Fitting a helical binder to PTS sugar transporter subunit IIA

How can a small protein cover exposed hydrocarbon without stranding the polar groups beside it? That is the problem posed by this site on PTS sugar transporter subunit IIA from Bacillota, where a helical surface mixes leucine and methionine with lysine and serine, and nearby loops offer hydrogen-bonding partners.

The target sequence is MLSDYFTENSVNLDVPANSPEEAIECAGRILVKEHKVAKPYVESMIENYHKLGSYIVIAPNIAMPHAAPGDYVYTPCVSFVRLSSPICFNHPTNDPVRFVFAVGARTGLAHLSMLKDLSKFLMNSENIETLSEIHSNSEFISLLKKGGKENEGD

The 91-residue starting binder is EKNEEEVIEEILELLKELLTQILKLIFPKKKKEKDDEEGEEEIEKVKKLFNKIKKKIKNKIAKDEEAKKELSEFLAFFKKKLQKLKKSKKQ

In silico complex, binder last:
């Protein structure tokens, strides 16, 4: 479940950033502070953005920075950042980005599992609307848990 | 053409693209832009990408049965969502 990757410390709302690199760094720094990734993993995420451009913008308003799986990821992890002002990541149709989900995985299979869980969350348009409206990190965690229960219900 | 790990990474990139295309259908940026021909073209792009991914999973992953299973389940999730979109369009 997506909620298994998050604590209240994995979330930062209304973050000011002036560039894609700053936004990625902010989301990656959360993972470093939580001891989930080594600091070079954050640099690798920024390098991937520079090499591959806007491919990390996976949906309207949403970026998913990540780098190749490896030992610099200590624990499968995700962080969430809501930007105070949307930023262009130079994606032709999905810009501007307001929501950033930085992802760390040790293996390709772990990365796939996390992408699957994130996709299930993002495909519910009510969840996306709620991301703009939450006021606390605990509300974000509650949203993730509610989404999991509804998928298991009728 | 060689490394199954590289094939799995390629399939992950295609799945991210498929997610992007499906979200554009579910969550359009401007609500007023309802063009039936444009909508049909977007659905057709999604179908082509879906089938490309399905063929790659079936034909290119031989050893890693766990990855093959996870990718197939992920693709089945998209299939269900795509079917719901087709029903909505038919109204």
């Amino acid at each position: 479940m997506l909620s298994d990757y998050f604590t209240e410390n994995s979330v930062n709302l209304d973050v000011p950033a002036n560039s894609p690199e700053e936004a990625i760094e902010c989301a990656g720094r959360i993972l470093v502070k939580e001891h989930k990734v080594a600091k070079p993993y954050v640099e690798s995420m920024i390098e991937n953005y520079h090499k591959l451009g806007s491919y990390i913008v996976i949906a309207p308003n949403i970026a998913m920075p990540h780098a190749a799986p490896g030992d610099y990821v200590y624990t499968p992890c995700v962080s969430f950042v809501r930007l105070s002002s949307p930023i262009c990541f130079n994606h032709p149709t999905n810009d501007p980005v307001r929501f950033v989900f930085a992802v760390g995985a040790r293996t390709g299979l772990a990365h796939l599992s996390m992408l699957k869980d994130l996709s299930k969350f993002l495909m519910n348009s009510e969840n996306i609307e709620t991301l703009s409206e939450i006021h606390s990190n605990s509300e974000f965690i509650s949203l993730l848990k509610k989404g999991g229960k509804e998928n298991e219900g009728d | 053409e060689k490394n199954e790990e590289e094939v799995i990474e390629e399939i992950l990139e295609l799945l991210k693209e498929l997610l992007t295309q499906i979200l554009k259908l579910i969550f359009p940026k401007k609500k007023k832009e309802k063009d039936d021909e444009e909508g049909e073209e977007e659905i057709e792009k999604v179908k082509k990408l879906f089938n490309k991914i399905k063929k790659k999973i079936k034909n290119k992953i031989a050893k890693d049965e766990e990855a093959k299973k996870e990718l197939s389940e992920f693709l089945a999730f998209f299939k269900k969502k795509l079917q719901k979109l087709k029903k909505s369009k038919k109204q």

The binder meets the site mainly through its first and third helices. Each mutant is compared with the reference, meaning the best design so far. Every structure and verdict here comes from computer prediction, and none from an assay.

1. After p.Leu71His, how well does the binder bind? Probably far less well than before. Binder Leu71, in the third helix, rests against target Leu112, whereas the histidine mutant cannot be placed on the target with confidence. A polar ring presumably makes a poor partner for leucine, and the reference stays.

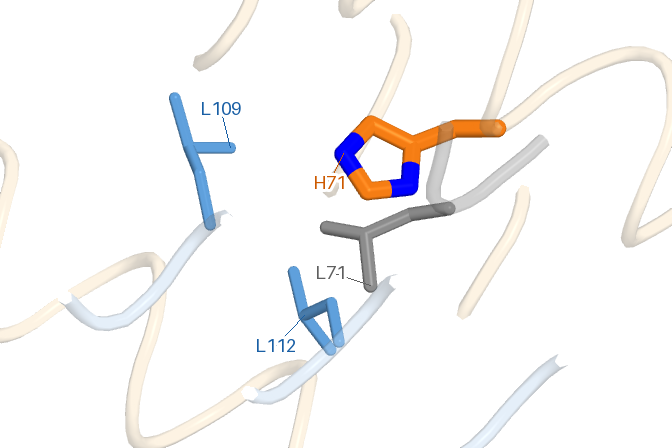
Binder p.Leu71His near target Leu109 and Leu112, with the old side chain gray, the new one orange and target residues blue. These views use one predicted model apiece and draw its polar contacts as dashes; some don't hold up in repeat predictions, and the text doesn't count them.

2. Tighter or looser binding after p.Leu12Thr? Tighter, the prediction says, and this mutant becomes the reference. In the first helix, binder Leu12 leans on target Leu112, while the smaller threonine only grazes target His111, Leu112 and Leu115. Less bulk may let the helix settle better, but the contacts alone do not explain the gain.

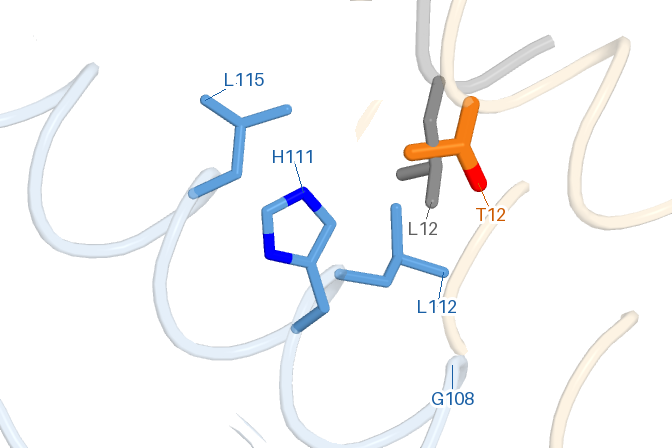
Binder p.Leu12Thr with target Gly108, His111, Leu112 and Leu115.

3. What is the net effect on binding of p.Glu73Asp? Essentially none is predicted, so the reference stands. Binder Glu73, in the third helix, forms a salt bridge with target Lys116. Aspartate keeps the charge but is one carbon shorter and hardly reaches the lysine, which suggests that this bridge is dispensable.

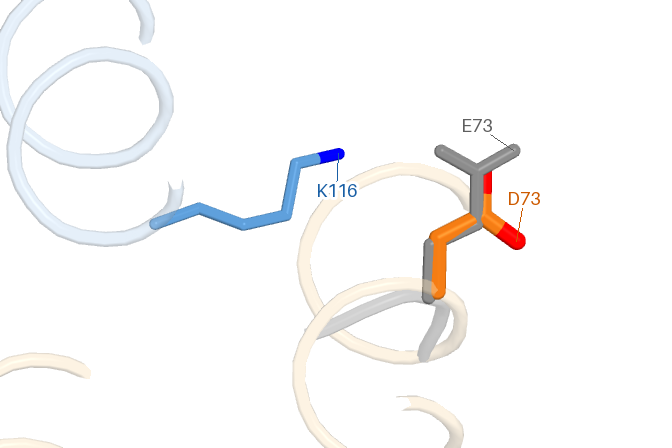
Binder p.Glu73Asp beside target Lys116.

4. Does p.Leu71His, now on the Thr12 background, bind more tightly than the reference? No, it is predicted to bind far less tightly and is set aside. This time binder His71 lies against target Leu112, just as leucine does. Keeping a contact is apparently not enough when a polar ring replaces hydrocarbon.

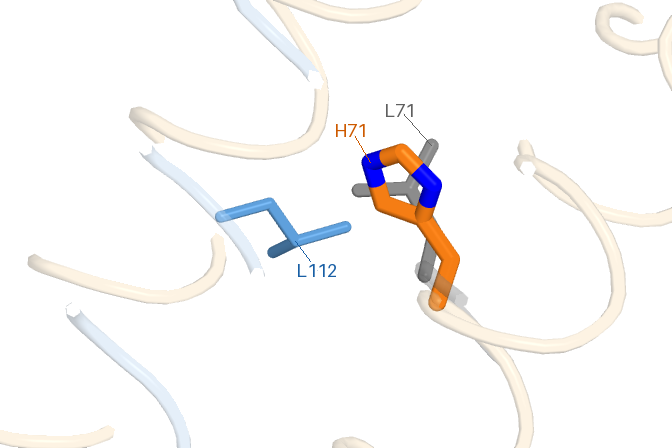
Binder p.Leu71His beside target Leu112.

5. After p.Phe74Met, p.Lys80Arg and p.Lys81Gln, all in the third helix, how well does the binder bind? Probably less well, and none is kept. Binder Phe74 spans target Leu112, Leu115, Lys116 and Ser119, but methionine misses the serine. Binder Arg80 lacks the lysine's hydrogen bond to the backbone of target Asp154, while Gln81 preserves the contact with target Met123. Losing the broad aromatic ring may matter, though the three effects cannot be separated.

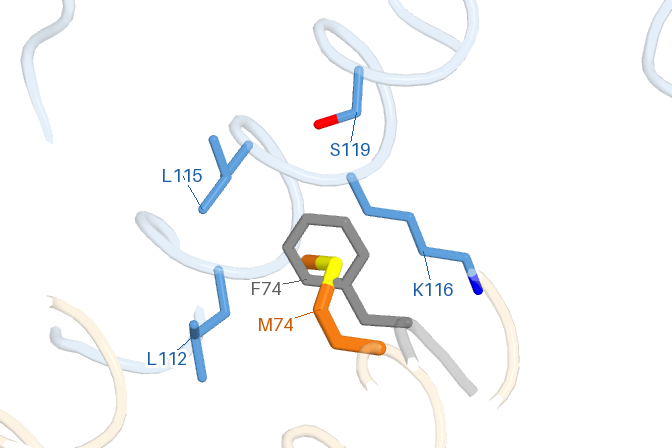
Binder p.Phe74Met with target Leu112, Leu115, Lys116 and Ser119.

6. Tighter or looser after p.Lys16Val? Neither, really, in the model, so lysine stays. Binder Lys16, in the first helix, hydrogen-bonds to target His66 and His111. Valine cannot do that, and instead touches target Met64 while keeping contact with Leu115. Nonpolar packing may roughly make up for the lost bonds.

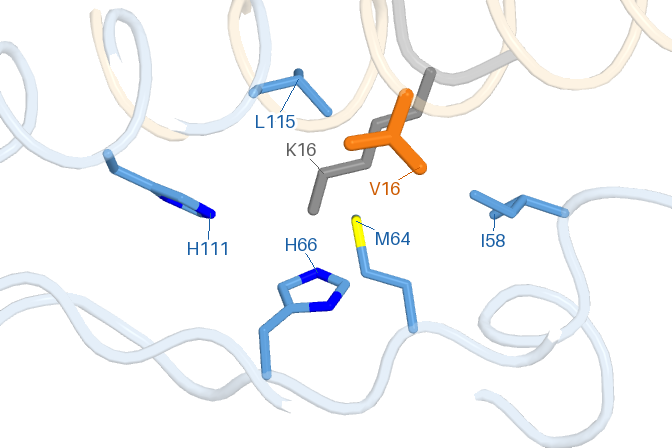
Binder p.Lys16Val among target Ile58, Met64, His66, His111 and Leu115.

7. What is the net effect of p.Leu23Met? A predicted gain in binding, which makes this the new reference. Binder Leu23, in the first helix, contacts target Ala59 and Met123, and methionine adds Leu122. Its longer, unbranched chain seems to fit this nonpolar recess better. Hydrogen bonds also appear from binder Lys24 to target Thr93 and from binder Glu70 to target Ser113.

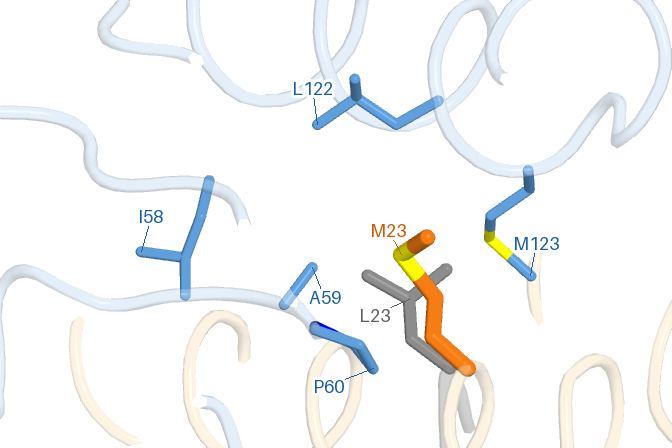
Binder p.Leu23Met with target Ile58, Ala59, Pro60, Leu122 and Met123.

8. Does a mutant with p.Lys29Glu, p.Ala67Arg and p.Lys80Trp bind more tightly than the reference? Yes, according to the prediction, and all three are carried forward. In the third helix, binder Ala67 only brushes the target, whereas arginine lies along target Gly108, Leu109 and Leu112. Binder Glu29, in a loop, makes no lasting contact, and Trp80 gives up the hydrogen bond to target Asp154. Meanwhile binder Thr20 gains one to target Asn94. Packing by arginine's hydrocarbon stem is a plausible cause, but no substitution is tested alone.

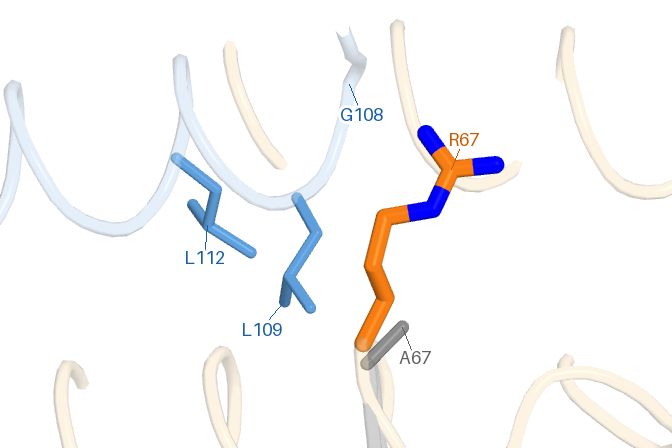
Binder p.Ala67Arg with target Gly108, Leu109 and Leu112.

9. After p.Phe77Trp, how well does the binder bind? Probably far less well, so phenylalanine remains. Either ring at this third-helix position contacts target Lys120 and Met123. With tryptophan, however, binder Arg67 leaves target Leu112 and binder Glu70 leaves target Ser113. The larger ring may shift the helix and loosen its grip further along.

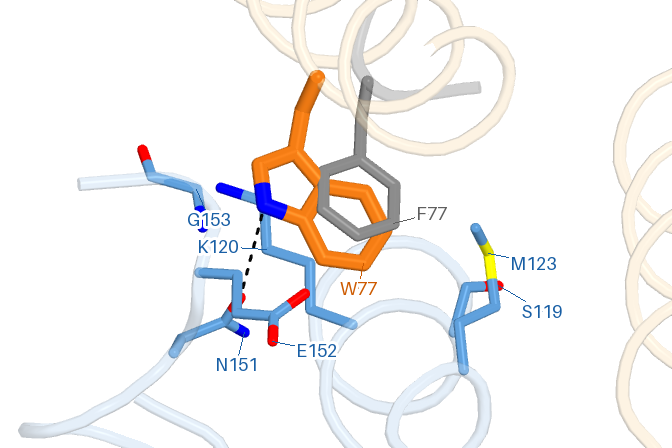
Binder p.Phe77Trp with target Ser119, Lys120, Met123 and Asn151 to Gly153.

10. Tighter or looser after p.Val7Tyr, p.Phe74Leu and p.Phe77Trp? Much looser, by prediction, and the reference holds. Binder position 7, in the first helix, has no lasting target contact either way. Binder Leu74 keeps only target Lys116 of the phenylalanine's partners, while Trp77 adds target Ser119. Since Trp77 alone is very costly, the loss cannot be pinned on Leu74, despite its thinner coverage.

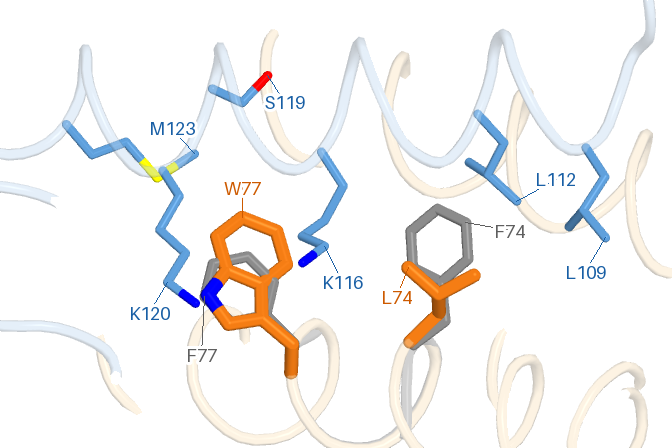
Binder p.Phe74Leu and p.Phe77Trp near target Leu112, Lys116, Ser119, Lys120 and Met123, with the old binder superimposed on the new pose.

11. What is the net effect of p.Met23Leu? A large predicted loss, so methionine stays. Binder Met23 now contacts target Ala59, Pro60 and Leu122, while leucine meets only Ala59 and Met123. The bond from binder Thr20 to target Asn94 also disappears. This reversal supports the idea that methionine's reach helps seat the first helix.

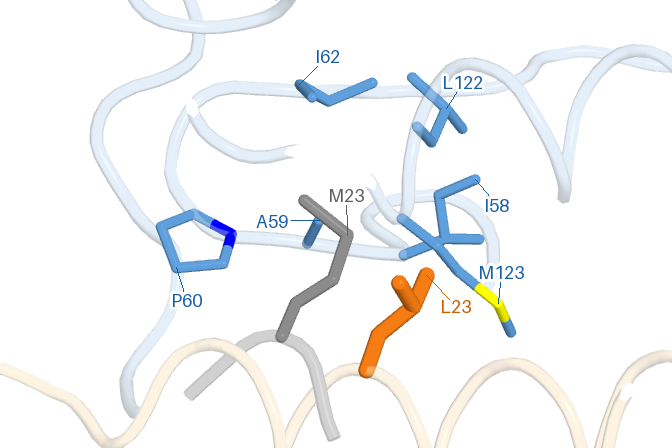
Binder p.Met23Leu with target Ile58, Ala59, Pro60, Ile62, Leu122 and Met123.

12. Does p.Thr20Lys bind more tightly than the reference? No, far less tightly in the model, and it is dropped. Binder Thr20, in the first helix, hydrogen-bonds to target Asn94 and the backbone of Ile58. Lysine still touches Ile58 but bonds to the backbone of target Tyr55 instead, and binder Lys24 loses target Pro60 and Thr93. The long chain probably overshoots partners that a short hydroxyl-bearing one can reach.

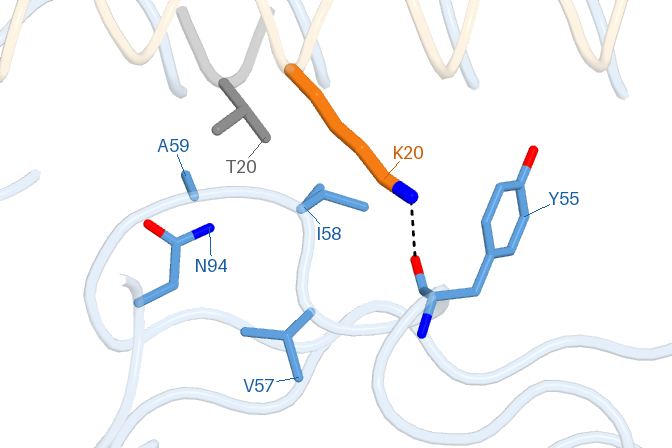
Binder p.Thr20Lys with target Tyr55, Val57, Ile58, Ala59 and Asn94.

13. After p.Glu70Lys, how well does the binder bind? Probably far less well, leaving the reference unchanged. Binder Glu70, in the third helix, lies over target Leu109 and Leu112, hydrogen-bonds to Ser113 and forms a salt bridge with Lys116. The mutant has no reliable modelled position. Reversing the charge likely turns attraction to target Lys116 into repulsion.

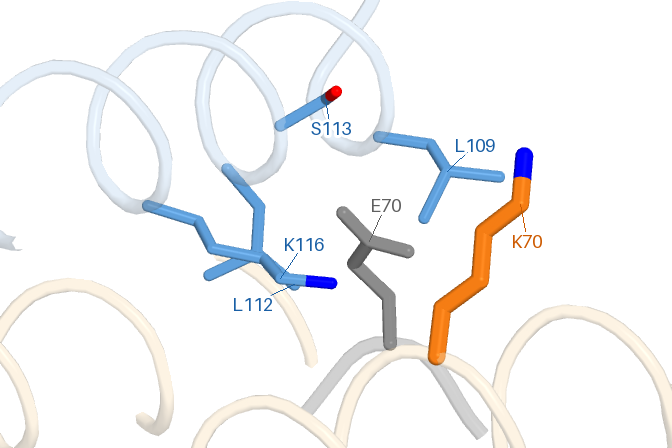
Binder p.Glu70Lys with target Leu109, Leu112, Ser113 and Lys116.

14. Tighter or looser after p.Thr20Lys, p.Glu70Lys and p.Glu73Asp together? Far looser is the prediction, and none is adopted. No trustworthy complex emerges, so new contacts cannot be read. The substitutions alter binder Thr20, with its bonds to the target loops, and both acidic partners of target Lys116. Each lysine is very damaging alone, so the aspartate need not be to blame.

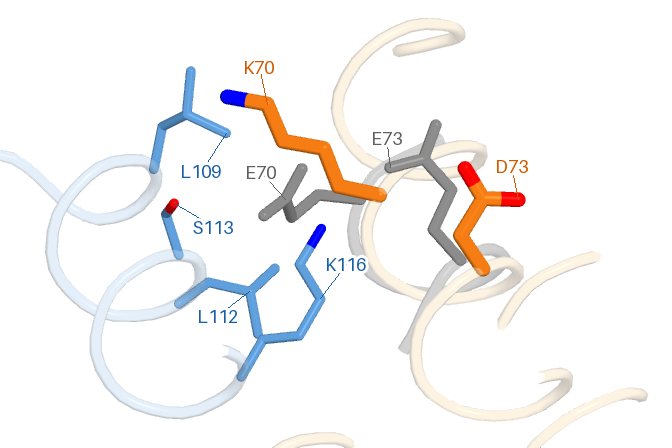
Binder p.Glu70Lys and p.Glu73Asp with target Leu109, Leu112, Ser113 and Lys116, the mutant superimposed on the earlier design's pose.

15. What is the net effect of p.Met23Phe? A large computed loss in binding, so the reference is retained. Binder Met23 fits against target Ala59, Pro60 and Leu122, but with phenylalanine the model finds no convincing arrangement. Taken with the leucine results, this suggests that the recess prefers a slender, flexible chain to a branched or ringed one.

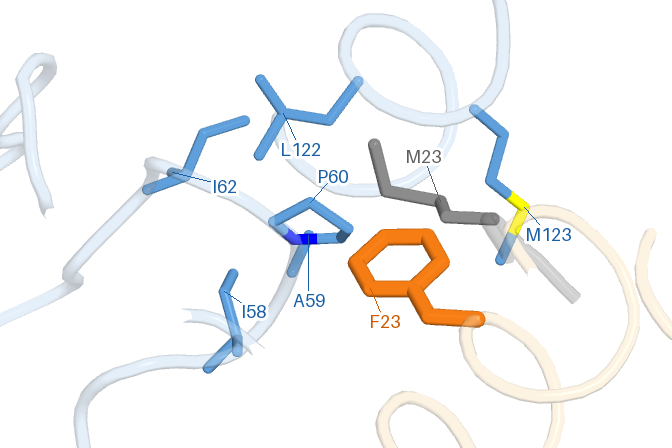
Binder p.Met23Phe with target Ile58, Ala59, Pro60, Ile62, Leu122 and Met123.

16. Does p.Lys16Arg bind more tightly than the reference? No, it is expected to bind far less tightly and is not kept. Binder Lys16 contacts target Ile58 and Leu115 and hydrogen-bonds to His66, whereas arginine meets only target Tyr55. Binder Thr20 and Lys24 lose their bonds to target Asn94 and Thr93. Since valine is tolerated in an earlier reference, arginine's bulky tip is a likelier problem than the missing histidine bond.

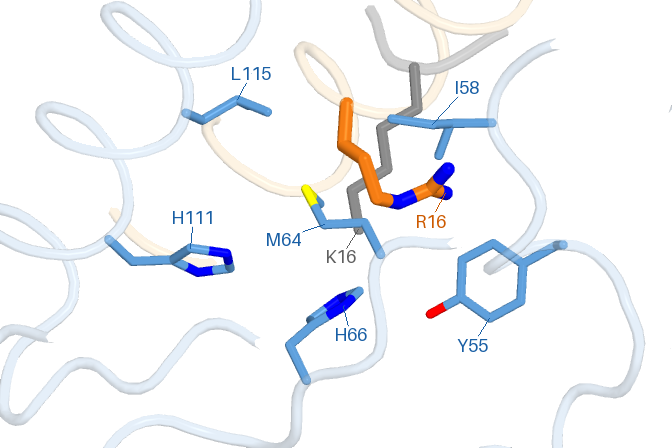
Binder p.Lys16Arg with target Tyr55, Ile58, Met64, His66, His111 and Leu115.

The best design overall is mutant 8, which carries p.Leu12Thr, p.Leu23Met, p.Lys29Glu, p.Ala67Arg and p.Lys80Trp. Its interface is modelled with confidence, and it is predicted to bind far better than the starting binder.

Its sequence is EKNEEEVIEEITELLKELLTQIMKLIFPEKKKEKDDEEGEEEIEKVKKLFNKIKKKIKNKIAKDEERKKELSEFLAFFKWKLQKLKKSKKQ

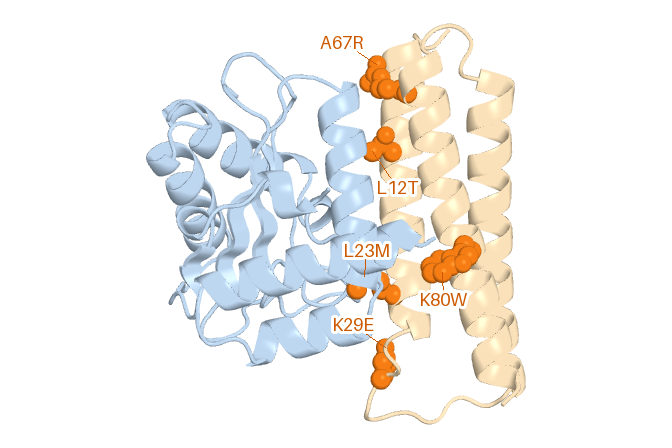
The whole final complex, with the target pale blue, the binder pale orange and side chains that differ from the start as orange spheres.

So what does this target want? On the binder's first helix, the predictions favor threonine over leucine at 12, a short hydrogen-bonding threonine at 20 for target Ile58 and Asn94, and a flexible methionine at 23 for target Ala59, Pro60 and Leu122. Position 16 appears to accept lysine or valine.

On the third helix, they favor glutamate at 70 for target Ser113 and Lys116, leucine at 71 for target Leu112, and phenylalanine at 77 for target Lys120 and Met123. Phenylalanine at 74 and arginine at 67 cover the target's leucines well, though the evidence for each comes from combined substitutions. Position 73 tolerates a shorter acid.

The predictions argue against a positive charge at binder position 70, a polar ring at 71, branching or a ring at 23, and extra length or bulk at 16, 20 and 77.